User: The surface this minibinder covers is mostly one helical face, where greasy side chains run into charged ones, with a smaller patch from later in the chain beside it. The target is a DksA/TraR C4-type zinc finger domain-containing protein from Bdellovibrionota.

Target: MSVMNKHFDNDFIVQQKNRLLEMRREVMNKIHAQDKEDIAVPPEEMIEEGDIAQTFLNQELSFELRERELRRLREIDAALAKIDDGTYGICEETDEPISRKRLEKMPWTRLSIQAAEQEERDGRQYVGNQRAG

Starting binder: MSEFERAEREVRYAAKNGKFSEAKKLVAKFFLKSGNRAEMRRLLSLILDYMEYIALYFDDDDDDDDQ

Predicted complex (target, then binder):
């Protein structure tokens, strides 16, 4: 009784929920694969600078991928919670519905494309400095 | 302009144009000079941002929304 969405039909919400659950599984699989790749090989004979730099690059890449996948997992779980409370698909900044096409591309998104672009433009204007607020 | 800012601009340009292998080489070159792991991680994150953006918006190349 509690799950009603005023902007999207139930078939779409069920579709998006199933996609979010599948994406959640895919993200978890990527995280587990990254854990195996993050097992640093102790290169007992790694002496050349190129080998050391490549090892660090690969380790940092794996770390960044893991952080990104963990963030995506949180976004997916937040979207699933919104499905449960009937607010899925509403832009958090404008309180207007996010376009169906955008939700189909990015089921986890919480912002309309206009709000997302505005947030990115604001961050780009503060290159070199962080913006508070 | 700092060495990081120059590297960031070069990496961003390459990643924006989909040249991810080139962008990774630029990050590696920066790291070999600087040894700065935190800045290398920021540059790698930038590459991943563009890879994800392209995958999300161009995985349907036949999408006629705005071609």
């Amino acid at each position: 009784m509690s799950v009603m969405n005023k902007h999207f039909d139930n078939d779409f919400i069920v579709q998006q929920k199933n996609r979010l659950l599948e994406m959640r599984r895919e993200v978890m699989n990527k995280i587990h694969a990254q854990d195996k790749e993050d097992i640093a090989v102790p290169p007992e004979e790694m002496i050349e600078e190129g080998d050391i730099a490549q090892t660090f690059l690969n380790q940092e890449l794996s770390f960044e991928l893991r952080e990104r996948e963990l963030r995506r997992l949180r976004e997916i779980d937040a979207a699933l919670a919104k499905i449960d409370d009937g607010t899925y698909g509403i832009c958090e900044e404008t309180d207007e519905p996010i376009s169906r096409k955008r939700l189909e591309k990015m089921p986890w998104t919480r912002l309309s494309i206009q709000a997302a672009e505005q947030e990115e433009r604001d961050g780009r204007q503060y290159v070199g400095n962080q913006r508070a607020g | 302009m700092s060495e990081f800012e120059r590297a960031e601009r070069e990496v961003r340009y390459a990643a924006k144009n989909g040249k991810f292998s080139e962008a990774k080489k630029l990050v590696a070159k920066f790291f070999l000079k600087s040894g700065n792991r935190a800045e290398m991680r920021r540059l790698l994150s930038l590459i991943l941002d563009y890879m994800e953006y392209i995958a999300l918006y161009f995985d349907d190349d036949d999408d006629d929304d705005d071609q």

How do the two meet?

Reply: The binder's second and third helices cover the target's Ala53, Phe56, Leu57, Leu61 and Leu65, and form salt bridges with its Glu60, Glu64, Arg68 and Arg72. The end of the third helix and the acidic tail reach the target's Met106, Trp108 and Lys101. Every structure and effect on binding here is a model's prediction, not a measurement.

User: With the starting binder as the baseline, what does V27E/L32S do to it?

Reply: It becomes less likely to bind, by the model. The binder's Val27 and Leu32 normally rest against the target's Leu57 and Ala53. With both turned polar, no reliable placement emerges. Lost hydrophobic cover is a plausible cause, though the two swaps cannot be separated.

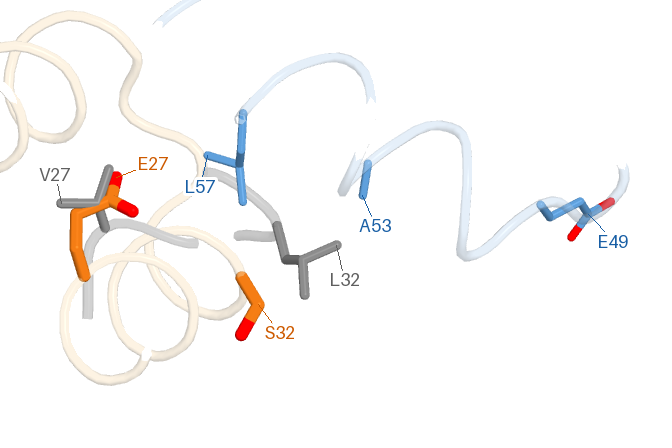
L32S and V27E near the target's Glu49, Ala53 and Leu57, with old side chains gray, new ones orange and target residues blue. Each close-up shows one of several predicted models, with close polar atoms joined by dashes; only those that persist from model to model count as bonds in the text.

User: What about L32R?

Reply: The model rates this candidate more likely to bind, and it becomes the baseline. The binder shifts, and its Arg32 touches the target's Ala53 just as leucine does. Arginine may suit the acidic surroundings, which include the target's Asp51, but the contacts alone do not explain the gain.

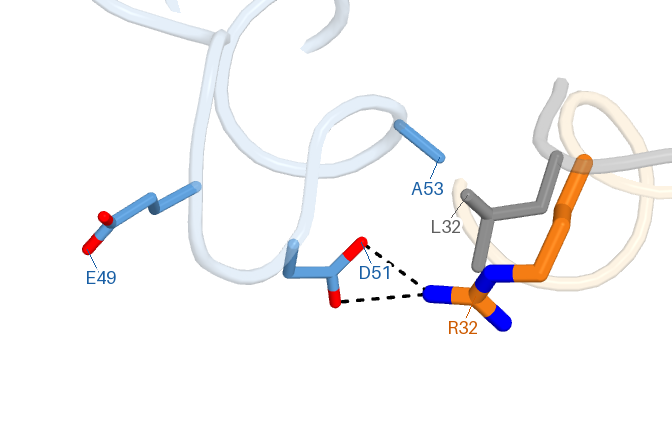
L32R beside the target's Glu49, Asp51 and Ala53.

User: And K24Q/R32I?

Reply: Binding is predicted to be less likely. The binder's Ile32 still meets the target's Ala53, and Gln24 settles against the target's Leu57, which the lysine only grazes. However, the binder moves and its Leu44 loses the target's Leu61. Either swap could be responsible.

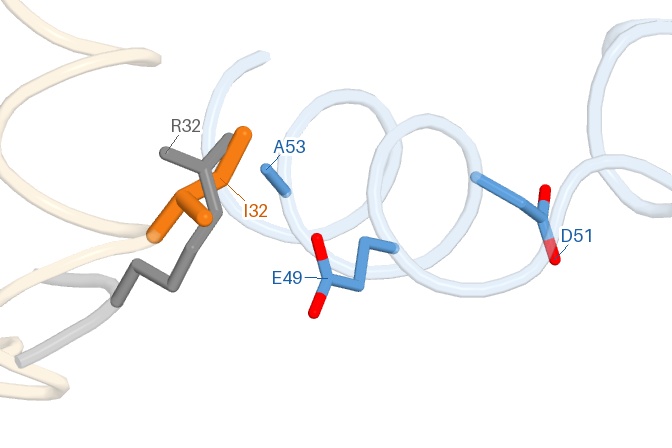
R32I beside the target's Glu49, Asp51 and Ala53.

User: How does F31L/D49W fare?

Reply: It is much less likely to bind, by the model, which finds no dependable arrangement. In the baseline, the binder's Phe31 covers the target's Ala53 and Phe56, while Asp49 pairs with the target's Arg68. The candidate gives up both an aromatic ring and a complementary charge, and either may matter.

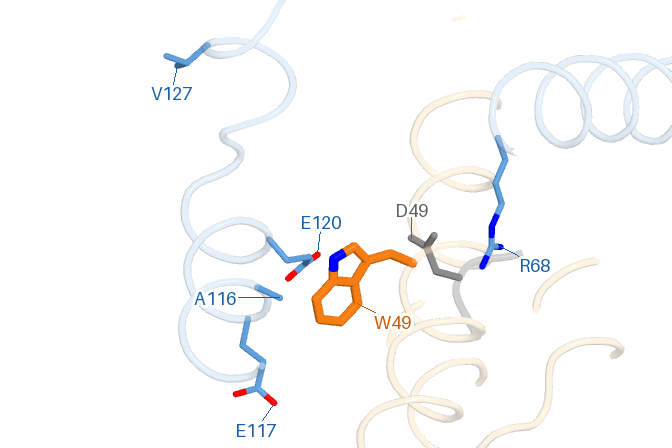
D49W with the target's Arg68, Ala116, Glu117, Glu120 and Val127.

User: What does L48Y do?

Reply: The predicted chance of binding falls sharply. The binder's Leu48 sits mid-interface, among the target's Leu61, Glu64, Leu65 and Arg68. With tyrosine there, the model cannot place the binder confidently, which suggests that the larger ring fits poorly among these neighbours.

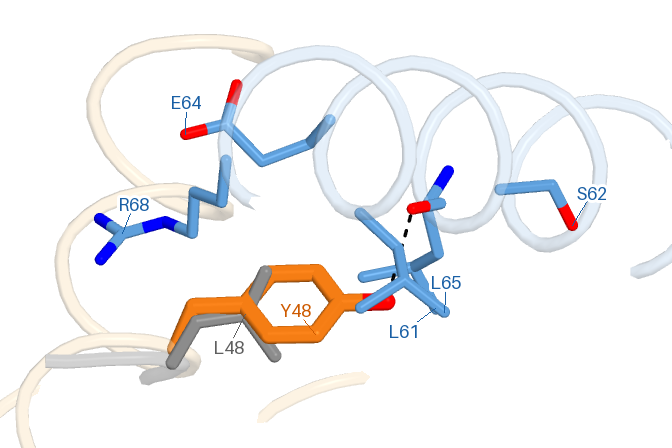
L48Y among the target's Leu61, Ser62, Glu64, Leu65 and Arg68.

User: And V27W/M40W/L44K/L48Y?

Reply: This candidate is far less likely to bind, by the model, and has no trustworthy docking. The binder's Val27, Met40 and Leu44 all normally touch the target's Leu57. Bulky rings and a charge probably disrupt that hydrophobic cluster, although L48Y already causes a large drop alone.

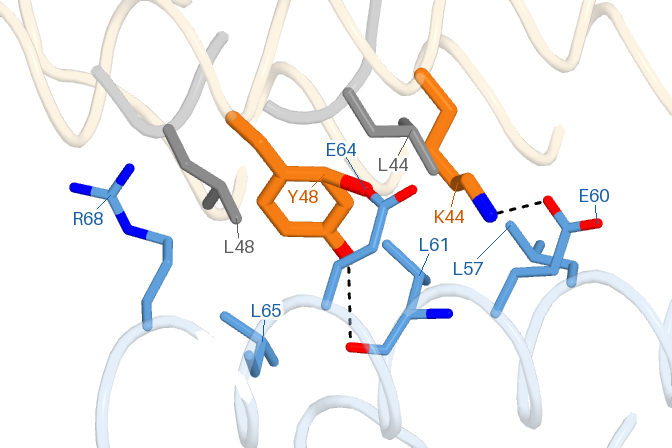
L48Y and L44K near the target's Leu57, Glu60, Leu61, Glu64, Leu65 and Arg68.

User: What happens with L44F/D60E?

Reply: The model makes binding much less likely and leaves the placement uncertain. The binder's Leu44 nestles against the target's Leu57, Glu60 and Leu61, and its Asp60 pairs with the target's Lys105. Since glutamate keeps that charge, crowding by phenylalanine is the likelier cause, though it is not isolated.

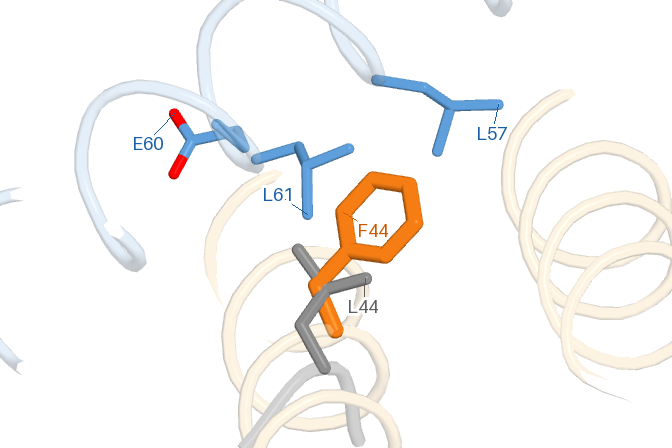
L44F against the target's Leu57, Glu60 and Leu61.

User: How about V27L/F31Y/M40L/D60A?

Reply: That is less likely to bind, by the model. The binder shifts, though its Leu27 and Tyr31 keep their predecessors' partners. Its Leu40 retains the target's Phe56 but loses Leu57 and Glu60, and alanine at binder position 60 gives up the salt bridge to the target's Lys105. These losses may share the blame.

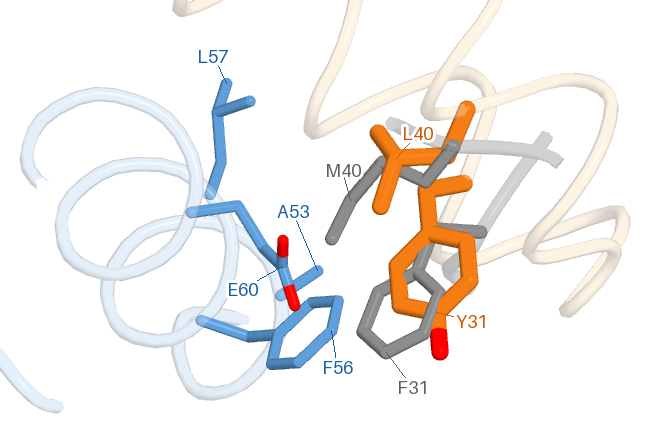
M40L and F31Y near the target's Ala53, Phe56, Leu57 and Glu60.

User: What comes of R32K/E52D?

Reply: Predicted binding becomes less likely. Both swaps preserve charge, but the binder moves, and its Lys32 has no lasting hold on the target's Ala53. Its Glu52 bridges the target's Arg68 and Arg72, whereas the shorter aspartate reaches only Arg68. Reach seems to matter as well as charge.

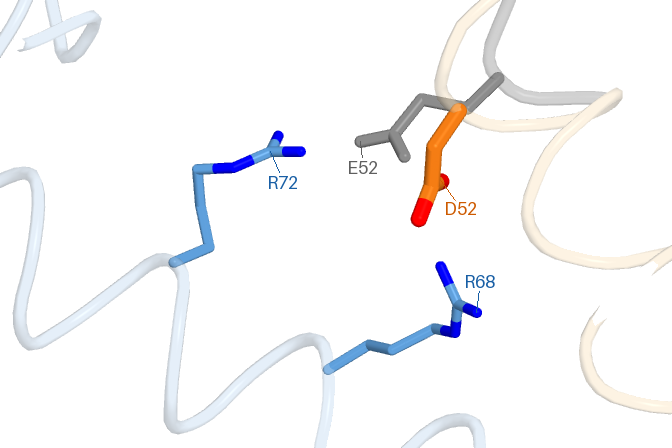
E52D facing the target's Arg68 and Arg72.

User: And S45I/L56I?

Reply: This pair is more likely to bind, by the model, and is carried into the baseline. The binder's Ile45 trades serine's hydrogen bonding with the target's Arg68 for contact with its Glu64. As the binder repositions, its Ile56 meets the target's Lys105, Met106 and Trp108, where the baseline's leucine touches only Met106. Broader nonpolar contact may help at either site.

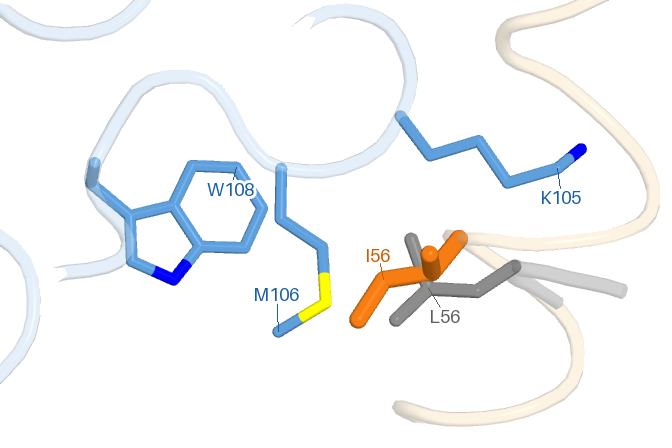
L56I beside the target's Lys105, Met106 and Trp108.

User: What about E8Q/R41K/L48F/E52P?

Reply: Binding looks far less likely to the model, with no credible complex. The binder's Glu8 has no regular partner, but its Arg41 pairs with the target's Glu60 and Glu64, Leu48 fills the centre, and Glu52 pairs with the target's Arg68 and Arg72. Proline removes that last charge and may kink the helix, making it one suspect among several.

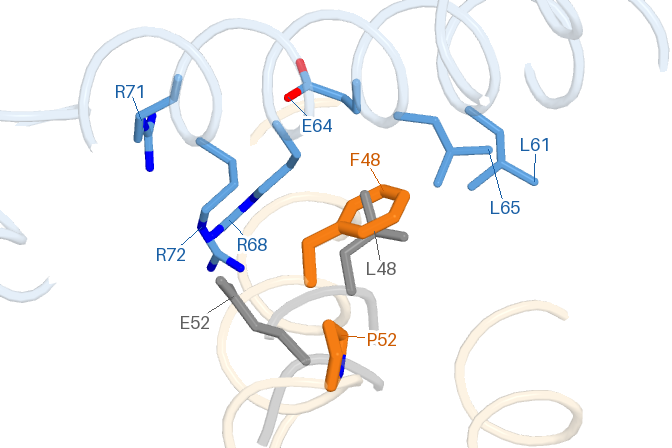
L48F and E52P near the target's Leu61, Glu64, Leu65, Arg68, Arg71 and Arg72.

User: What does L48Y do on the present baseline?

Reply: The candidate is much less likely to bind, by the model. Yet the binder's Tyr48 keeps all of leucine's partners and adds a hydrogen bond to the backbone of the target's Leu61, which the binder's Lys24 now also touches. The contacts do not account for the drop.

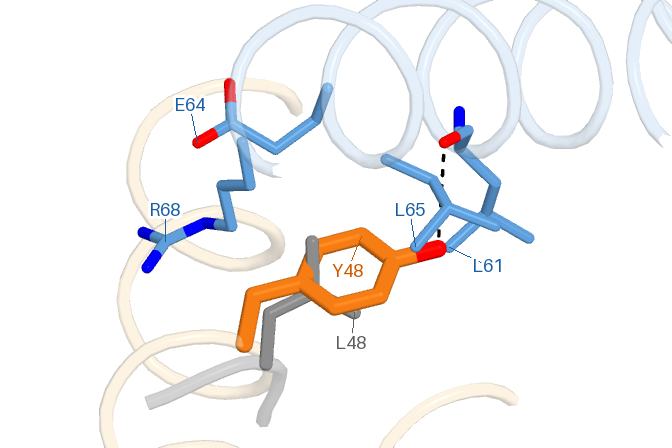
L48Y among the target's Leu61, Glu64, Leu65 and Arg68.

User: And I56K?

Reply: The modelled likelihood of binding drops steeply. The binder's Ile56 lies against the target's Lys105, Met106 and Trp108, but lysine holds none of them and the binder shifts. A positive charge probably suits neither the greasy patch nor the lysine bordering it.

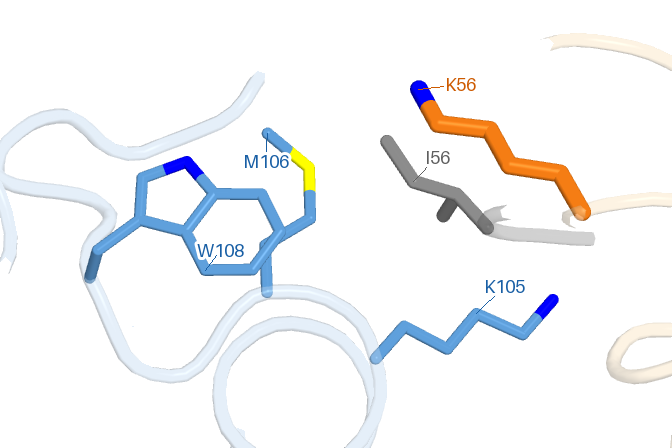
I56K beside the target's Lys105, Met106 and Trp108.

User: How does L44V/D60I compare?

Reply: It is about as likely to bind, by the model, so the baseline stays. The binder's smaller Val44 lets go of the target's Leu57 but keeps Glu60 and Leu61, and the binder's Lys24 also reaches Leu61. Its Ile60 leans on the target's Lys105, as aspartate does in this baseline. The changes appear tolerated or offsetting.

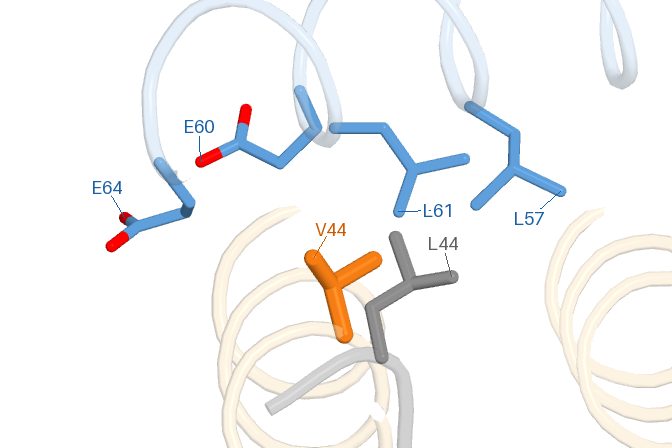
L44V near the target's Leu57, Glu60, Leu61 and Glu64.

User: What about M40L/L44V/L48Y/F58E?

Reply: By the model, this candidate is more likely to bind, and all four swaps join the baseline. The binder's Leu40 adds the target's Phe56 to Leu57 and Glu60, while Val44 exchanges the target's Leu57 for Glu64. Tyr48 keeps its central contacts and hydrogen-bonds to the backbone of the target's Leu61. Binder position 58 has no steady partner either way.

Elsewhere, the binder's Lys24 gains the target's Leu61 and its Glu52 nestles against Arg68, while its Arg41 loses the bridge to Glu64. Since L48Y alone is harmful, its companions evidently matter. Valine, one helical turn away, may make room for the ring, but no candidate isolates that pairing.

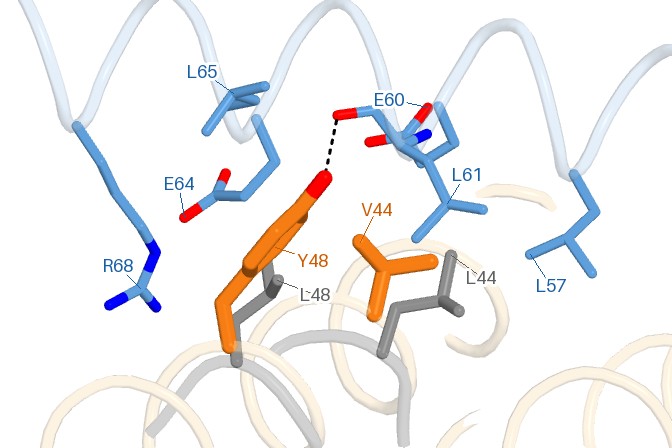
L48Y and L44V against the target's Leu57, Glu60, Leu61, Glu64, Leu65 and Arg68.

User: And K19D/D66L?

Reply: The predicted chance of binding is essentially unchanged, and the baseline stands. Binder position 19, in a loop, holds nothing on the target before or after. The tail's Asp66 only brushes the target's Lys101, so leucine probably has little to lose there.

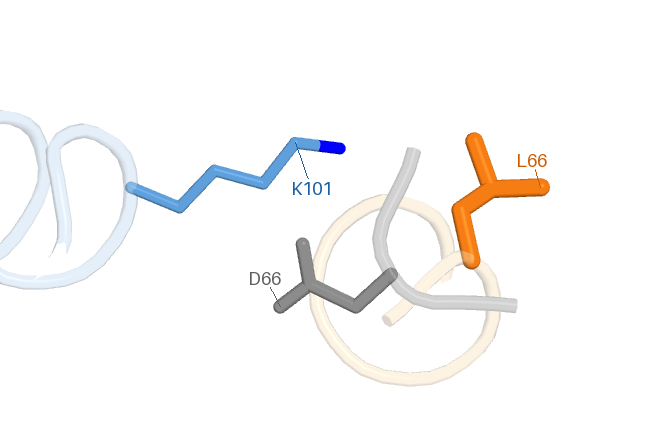
D66L near the target's Lys101, with the old binder laid onto the new pose.

User: What happens with V44I/Y57E/E58L/D64A?

Reply: It is far less likely to bind, by the model. The binder's Ile44 adds the target's Leu57, and its Glu57 replaces tyrosine's packing against the target's Lys105 with a salt bridge. Binder positions 58 and 64 remain unengaged. But the binder moves, and its Leu40 loses the target's Phe56. Crowding near the binder's Tyr48 or the loss of its Tyr57 could contribute.

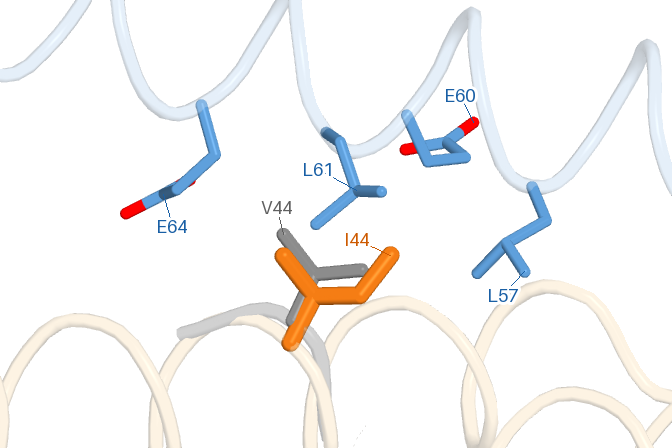
V44I near the target's Leu57, Glu60, Leu61 and Glu64.

User: And R32A/E39N/I45A/Y48L?

Reply: The model finds this one less likely to bind. The binder's Ala32 scarcely reaches the target's Ala53, and its Ala45 loses Glu64 while keeping a backbone hydrogen bond to Arg68. Its Leu48 gives up the target's Leu65 and the hydrogen bond to Leu61, and its Glu52 stops packing against Arg68. Binder position 39 stays out of contact. The smaller side chains probably leave the interface underfilled.

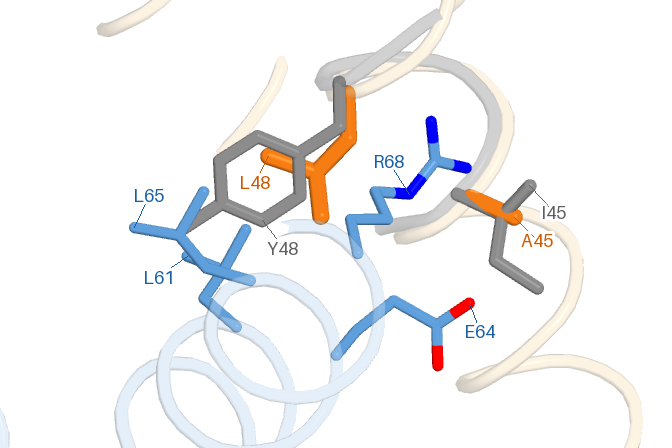
Y48L and I45A near the target's Leu61, Glu64, Leu65 and Arg68.

User: Which design is best overall, and what does this target want?

Reply: The best carries L32R/M40L/L44V/S45I/L48Y/L56I/F58E. By the model, it is far more likely to bind than the start, with a confidently predicted interface.

Final binder: MSEFERAEREVRYAAKNGKFSEAKKLVAKFFRKSGNRAELRRLVILIYDYMEYIAIYEDDDDDDDDQ

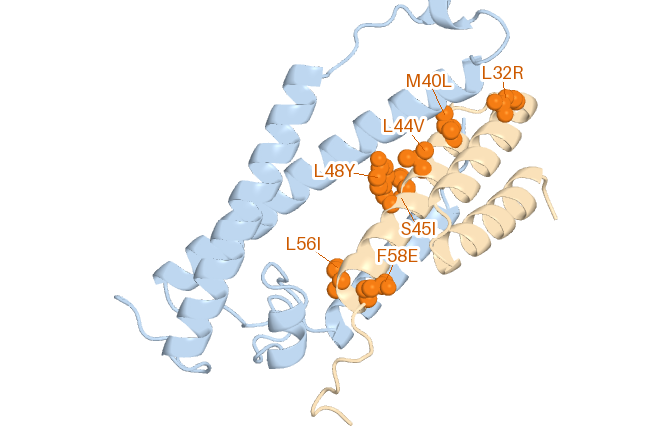
The final complex, with the target pale blue, the binder pale orange and side chains that differ from the start as orange spheres.

The predictions favor hydrophobic cover from the target's Ala53 to its Leu65, supplied by the binder's Val27, Phe31, Leu40, Val44, Ile45 and Tyr48. Size seems to count: tyrosine at binder position 48 is favored only in the combination that includes the small Val44. At binder position 32, arginine is preferred to leucine.

Around that core, the favored design matches charges. The binder's Arg41 meets the target's Glu60, its Asp49 and long Glu52 engage Arg68, Glu52 also reaches Arg72, and Asp59 pairs with Lys105. The smaller patch favors nonpolar contact, with the binder's Ile56 against the target's Met106 and Trp108, and its Tyr57 against Lys105.

The clearest things to avoid are lysine at binder position 56 and tyrosine at 48 in an otherwise unadjusted core. Combined swaps also caution against charge at 27, bulk or charge at 44, removing the acid at 49, and aspartate or proline at 52. An extra hydrogen bond or salt bridge does not by itself make predicted binding more likely.